# Side-chain substitutions in a nanobody designed against a MutT/NUDIX family protein

Target, a MutT/NUDIX family protein or one domain of it: MTSKNRAALIIIDDSKILLVHRFKNGEEYYVFPGGGIEEGESVEDAATREAKEETGLDVTISKKIWENKNNDRIEYYFLVDKFSGELATEIGGPEQKTQSADNVYRLEWVVIDKIKDLKLLPEEIKLKLLKNYQSGSLV

Starting nanobody (VHH): QVQLVESGGGLVQSGDSLRLSCTASGRTSDIALMGWYRQAPGKRRELVADISSNGNTDYADSVKGRFTISRDNTKDTVYLQMNSLKPEDTAVYYCNAVTRAQIDFYWGKGTQVTVSS

Here is the predicted structure of the unmutated complex.
Amino acid sequence: MTSKNRAALIIIDDSKILLVHRFKNGEEYYVFPGGGIEEGESVEDAATREAKEETGLDVTISKKIWENKNNDRIEYYFLVDKFSGELATEIGGPEQKTQSADNVYRLEWVVIDKIKDLKLLPEEIKLKLLKNYQSGSLV
Amino acid sequence: QVQLVESGGGLVQSGDSLRLSCTASGRTSDIALMGWYRQAPGKRRELVADISSNGNTDYADSVKGRFTISRDNTKDTVYLQMNSLKPEDTAVYYCNAVTRAQIDFYWGKGTQVTVSS
Repeated sequence: MTSKNRAALIIIDDSKILLVHRFKNGEEYYVFPGGGIEEGESVEDAATREAKEETGLDVTISKKIWENKNNDRIEYYFLVDKFSGELATEIGGPEQKTQSADNVYRLEWVVIDKIKDLKLLPEEIKLKLLKNYQSGSLV
Repeated sequence: QVQLVESGGGLVQSGDSLRLSCTASGRTSDIALMGWYRQAPGKRRELVADISSNGNTDYADSVKGRFTISRDNTKDTVYLQMNSLKPEDTAVYYCNAVTRAQIDFYWGKGTQVTVSS
């Protein structure tokens, strides 16, 4: 399988992280906001663009903190330093057009201490988030 | 139910190399992440590097290009190769592991690395 590499965002405010809560084909799970890196686009520019597209927020990237190799693609995770703007009430672009009772996306602020009880994908990044938050290495 | 033992620390001069080892014992099949943190006197503990069971690695910016984390799954051992050491790398280095089935965090007792100028 070949797919675009992905840029995703770690957006934290006051002990909560911004996640995408998804209901798809009877399955409930969470993912990090983000999306595909376009041809000719830097990974940092993709992260900033995807933050705006997926969440409505204007973000300042602190650093790329994690990479996750998943099949044929690399997923890059960016820690956000600052953000501004209003959180989108609906996810825009192609994902909004596919929403139905069987395929729903919602943005949610989730208390980080509670994510260990959630199906947050990818699991490796969930574990890194929890480990580094618990150790004080994240913020 | 996981024990971590570090080795390989010591006193070296600036520019030297060291290799740290961390061997896990106990219920090691449940380990999803292993890695290294360090803490210098009067400073907060910071991540140095980690490696997942899938081989994905992450590094602190301060060590990229100088340090390499690797793993030998047949021995449940993780290594940190530290090249071009600087006095700023002086710290106690702690091995850490995270388990998957019940998310728990395990720490070794630490090994001292001292880099003199």

Residues are numbered sequentially along each chain, without an antibody numbering scheme. The site centres on a helical stretch of the target from E123 to S135, rich in lysine and glutamate. Around it lie K116, strand residues including W66 to K69, and the end of the chain. All structures and binding changes described here come from computation, and none has been observed experimentally.

In the starting design, the binder's L33, Y37, D50, N96, V98 and F105 gather around the target's L127 to S135. The binder's R100 and I103 extend the CDR3 contact, while N56 and D58 of CDR2 reach the target's E124, K128 and W66. Each design is made from the running best and compared with it, beginning with the starting sequence. Substitutions always refer to the binder.

## CDR3 and the end of CDR2

The first design carries F105L in CDR3, where the phenylalanine lies against the target's L130, K131 and Q134. Computed binding goes down sharply. The variant cannot be placed on the target with confidence, so its contacts are unknown. A flat ring can cover a leucine and the aliphatic stems of lysine and glutamine together, and the smaller, branched leucine probably does this less well.

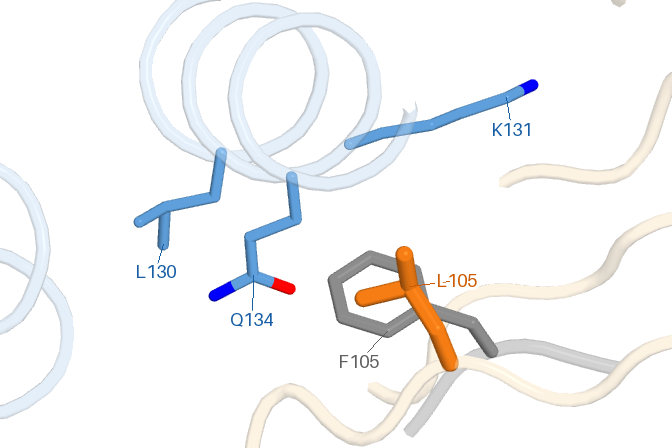
F105L is shown beside the target's L130, K131 and Q134, with the old side chain gray, the new one orange and target residues blue. The close-ups each come from a single predicted structure, whose polar contacts are dashed; the text goes by what most predictions agree on, which may be fewer bonds.

V98W enlarges a CDR3 valine that rests on the target's K131. This design is expected to be a much weaker binder than the start, and it has no reliable bound arrangement. Several binder side chains already surround K131, which may leave too little room for an indole ring.

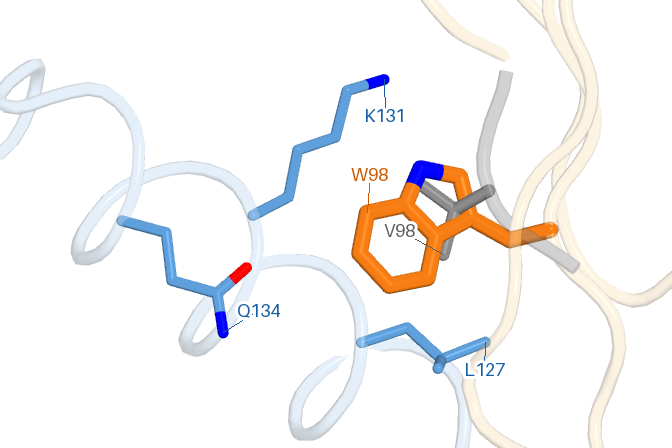
V98W is shown with the target's L127, K131 and Q134.

The next design combines D58E with F105L. The CDR2 aspartate touches the target's W66 and forms a salt bridge with K128, while the phenylalanine covers L130, K131 and Q134. The pair ranks lower than the start, again with an uncertain binding position. The drop is smaller than for F105L alone, but without a dependable structure there is little basis for saying what the longer acid contributes.

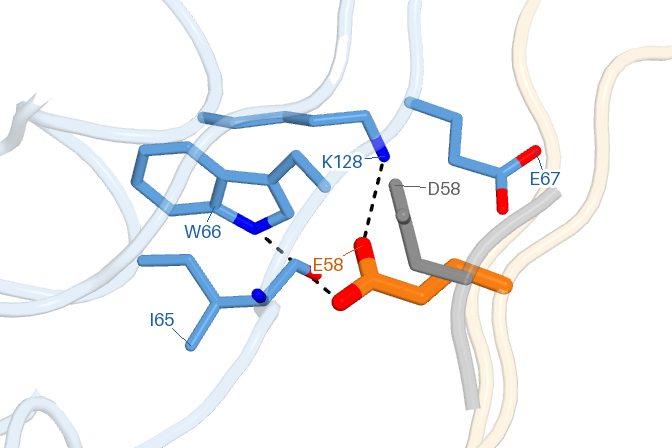
D58E is shown with the target's I65, W66, E67 and K128.

## CDR1 and CDR3 along the helix

L33V shortens a CDR1 side chain that sits against the target's L127 and K128. The substitution is predicted to stabilize the complex, and the design becomes the running best. The valine contacts K128 and K131, and hydrogen bonds appear elsewhere, from the binder's Y37 to K131 and from its N54 to E124. A more compact hydrophobic residue may let the helix settle closer to these polar partners.

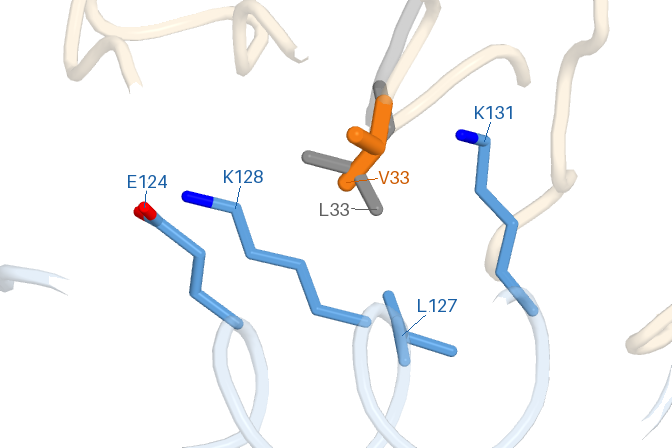
L33V is shown with the target's E124, L127, K128 and K131.

With V33 in place, A101R introduces a long, positive side chain at a CDR3 position that has no persistent contact with the target. Computed binding is essentially unchanged, and the substitution is not kept. The arginine finds no regular partner either, which suggests that it points into solvent.

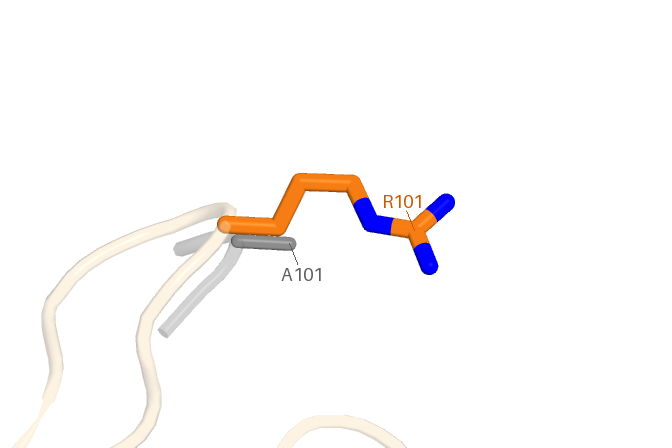
A101R is shown with no target residue near enough to be drawn.

F105A removes the ring that lies over the target's L130, K131 and Q134. The design scores far below the running best, and its place on the target is unresolved. A methyl group would leave most of this patch uncovered, the likely source of the loss.

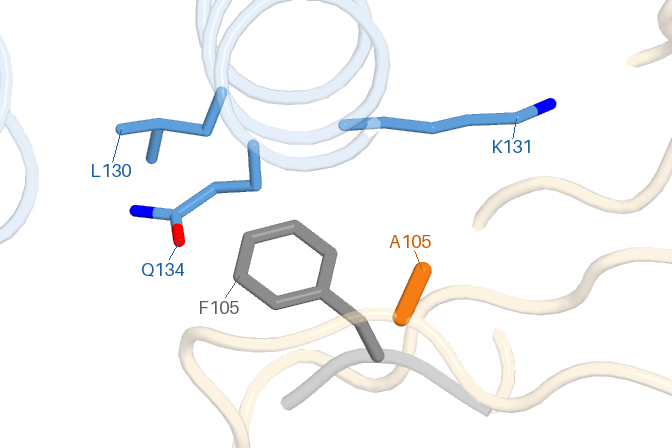
F105A is shown with the target's L130, K131 and Q134.

F105L is then made in the V33 background, replacing the same ring over L130, K131 and Q134. The variant is expected to be a weaker binder than the running best. This time contacts can be read: the leucine retains the target's K131 and Q134 but no longer reaches L130. The binder's W107 also loses a hydrogen bond to Q134, while its N56 gains one to the backbone of the target's K69. Hydrophobicity alone appears insufficient at position 105, where the reach and shape of the ring seem to matter.

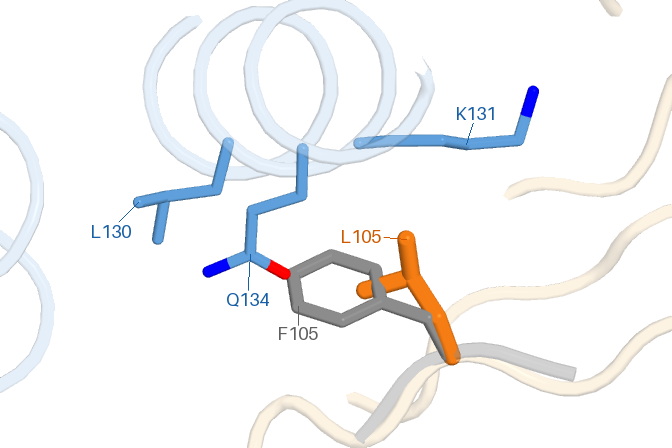
F105L in the V33 background is shown with the target's L130, K131 and Q134.

## CDR2 and the charged face of the helix

D50G deletes the CDR2 side chain that forms a salt bridge with the target's K131. It is predicted to destabilize the complex greatly, and no trustworthy placement emerges. The lysine would lose its counter-charge within the interface, and glycine may also loosen the binder's strand.

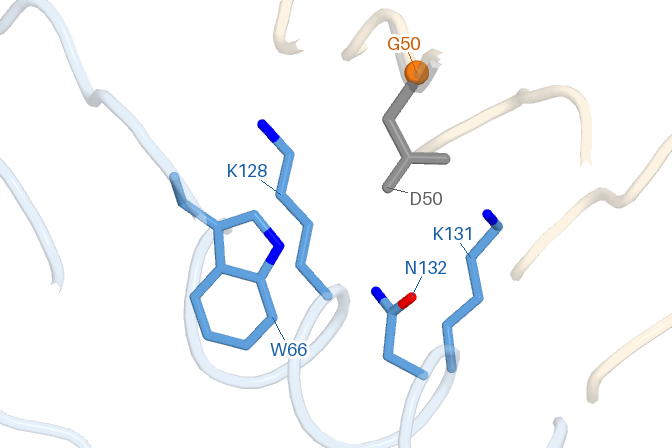
D50G, laid onto the earlier design's pose, is shown with the target's W66, K128, K131 and N132.

N54S alters a CDR2 asparagine that hydrogen-bonds to the target's E124. Computed binding goes up, so S54 joins V33 in the running best. Serine preserves the bond to E124, and the nearby binder residue N56 now lies against the target's N68 and K69 and bonds to the K69 backbone. The shorter donor plausibly satisfies the glutamate while allowing the loop to approach the strand.

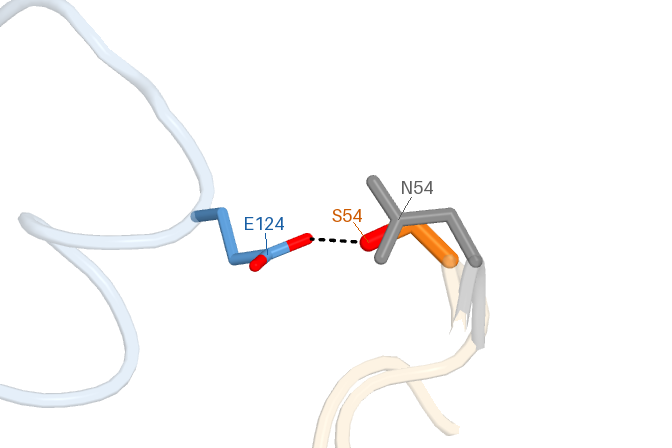
N54S is shown with the target's E124.

D50W puts a large aromatic residue in place of the aspartate paired with the target's K131. This design ranks far lower than the running best and cannot be positioned reliably. Tryptophan may crowd the site, but glycine also fares badly here. The simplest inference covering both is that the negative charge is needed.

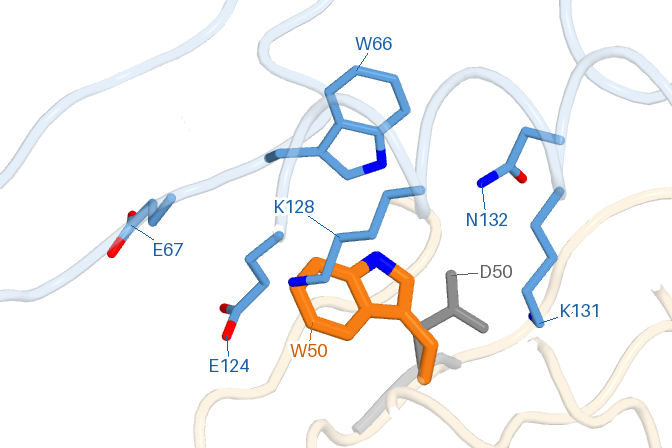
D50W, laid onto the earlier design's pose, is shown with the target's W66, E67, E124, K128, K131 and N132.

S52R and R100K are made together. In the running best, the CDR2 serine touches and hydrogen-bonds to the target's E124, and the CDR3 arginine only grazes L127. Computed binding falls steeply, and the bound arrangement is uncertain. Although arginine could in principle pair with E124, it may be too bulky at position 52 and would bring positive charge near the target's K128. Neither substitution is tested alone, so the loss cannot be assigned to one of them.

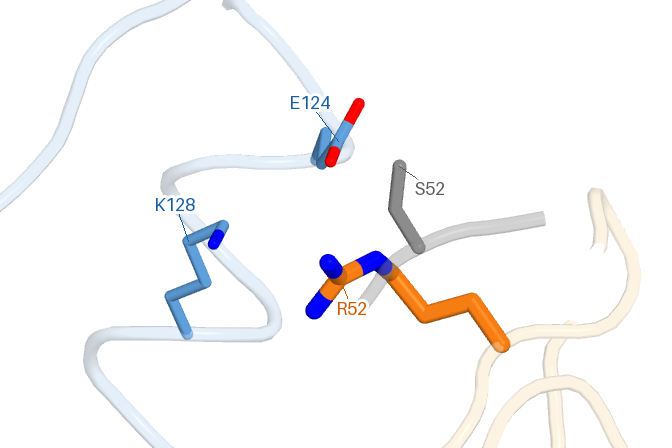
S52R is shown with the target's E124 and K128.

## Position 105 and the CDR2 loop

F105Y adds a hydroxyl to the ring that covers the target's L130, K131 and Q134. The design scores level with the running best, which keeps its phenylalanine. Tyrosine maintains those contacts and also reaches the target's K116, with no evident benefit. Together with the leucine and alanine variants, this points to the aromatic ring as the useful feature.

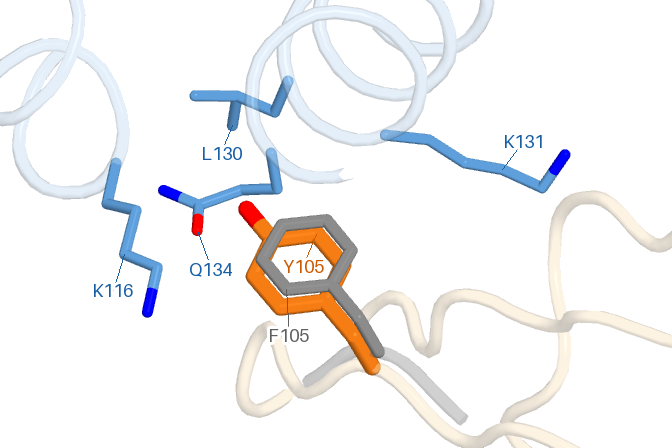
F105Y is shown with the target's K116, L130, K131 and Q134.

N56D and F105D introduce acids into CDR2 and CDR3. The asparagine hydrogen-bonds to the target's N68, E124 and K69 backbone and nestles against N68 and K69, while the phenylalanine occupies its usual patch on the helix. The result is expected to be a far weaker binder, with no well-defined position on the target. Aspartate at 56 would exchange a hydrogen-bond donor for a charge that repels E124, and at 105 it would put a charge beside L130. Loss of the ring could be sufficient explanation, so the effect of N56D remains open.

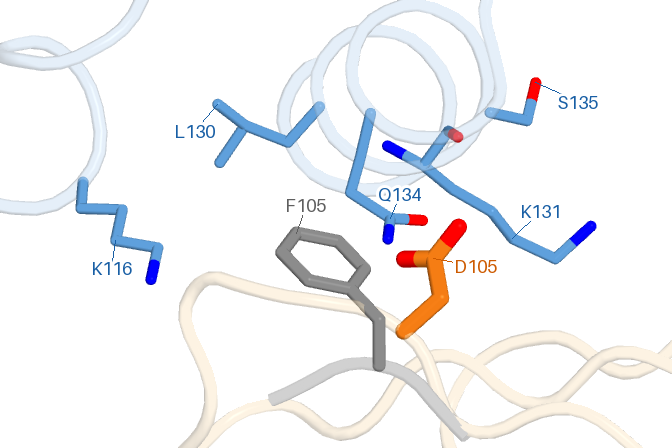
F105D, laid onto the earlier design's pose, is shown with the target's K116, L130, K131, Q134 and S135.

S52A and S53D change adjacent CDR2 serines. The first touches and hydrogen-bonds to the target's E124, and the second has no lasting target contact. The design ranks higher than the running best and replaces it. A52 still touches E124 but cannot form the side-chain bond, and D53 brings a like charge close to that glutamate. Elsewhere, the binder's W107 comes to rest on the target's Q134, and its N56 loses close packing with N68. These contacts do not readily explain the gain, and neither substitution can be credited separately.

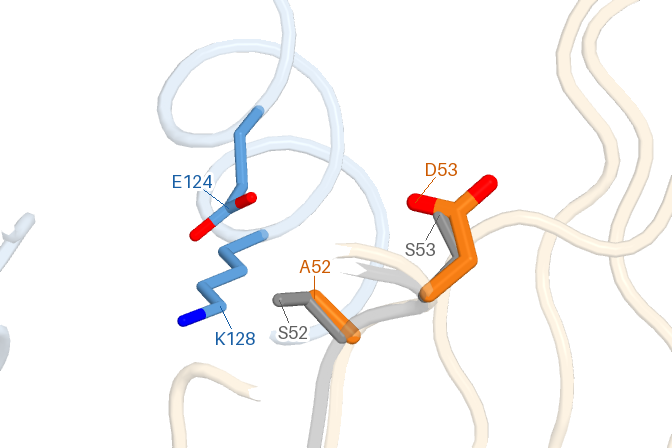
S52A and S53D are shown with the target's E124 and K128.

## The surroundings of K131

G35D in CDR1 and A97Y in CDR3 enlarge small residues that each only brush the target's K131. The combination is predicted to destabilize the complex and is not carried forward. D35 contacts K131 and forms a salt bridge with it, whereas Y97 remains marginal, and the binder's I103 gains a backbone hydrogen bond to the target's K116. However, the binder's D50 loses its own salt bridge, and Y37 loses its packing against K131 and N132. The new acid may merely compete for a lysine that is already paired, although the tyrosine could also disturb the site.

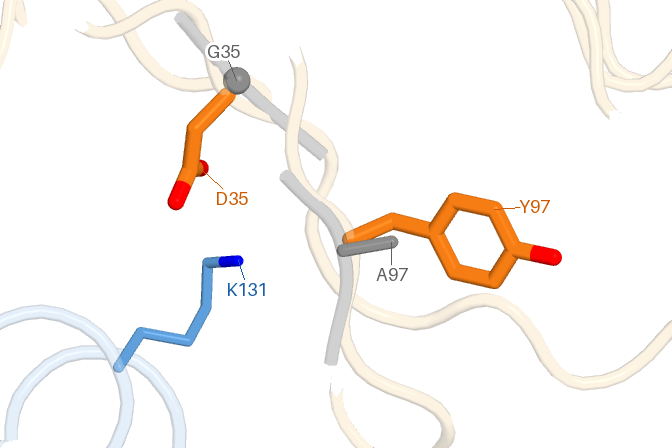
G35D and A97Y are shown with the target's K131.

## The resulting interface

The best design overall carries L33V, S52A, S53D and N54S. It is expected to be a much stronger binder than the start, and its interface is predicted with confidence.

Final sequence: QVQLVESGGGLVQSGDSLRLSCTASGRTSDIAVMGWYRQAPGKRRELVADIADSGNTDYADSVKGRFTISRDNTKDTVYLQMNSLKPEDTAVYYCNAVTRAQIDFYWGKGTQVTVSS

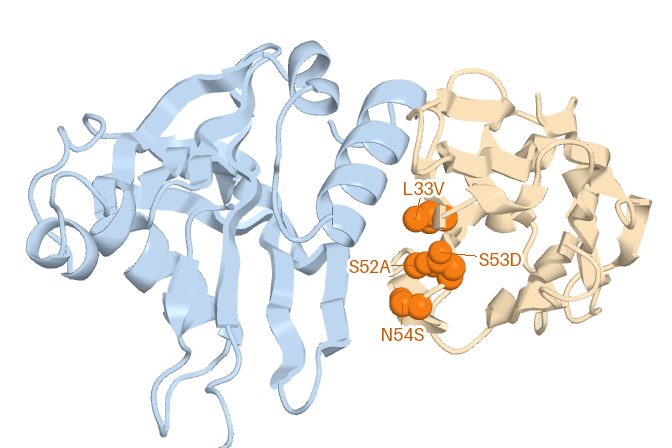
The whole final complex is shown with the target pale blue, the binder pale orange and the side chains that differ from the start as orange spheres.

The predictions favor a binder organized around the target's K131. The binder's D50 supplies the counter-charge, Y37 and N96 provide hydrogen bonds, and V33 and V98 give compact hydrophobic cover. Position 105 is best filled by an aromatic ring, phenylalanine or tyrosine, spanning the target's L130, K131 and Q134.

In CDR2, the predictions favor a short hydrogen-bond donor at 54 facing the target's E124. The best design also has a small residue at 52, accepted together with D53, and keeps N56 bonded to N68 and E124 and D58 paired with K128. The binder's R100 meets the target's E123, I103 covers L127 and L130, and framework residues R44 and W107 reach V139 and Q134 respectively, although the individual value of these contacts is untested.

The predictions weigh against removing the acid at 50, losing the ring at 105 and placing tryptophan at 98. They also disfavor the combinations S52R with R100K and G35D with A97Y. An added charge at 101, out of reach of the target, brings no computed advantage.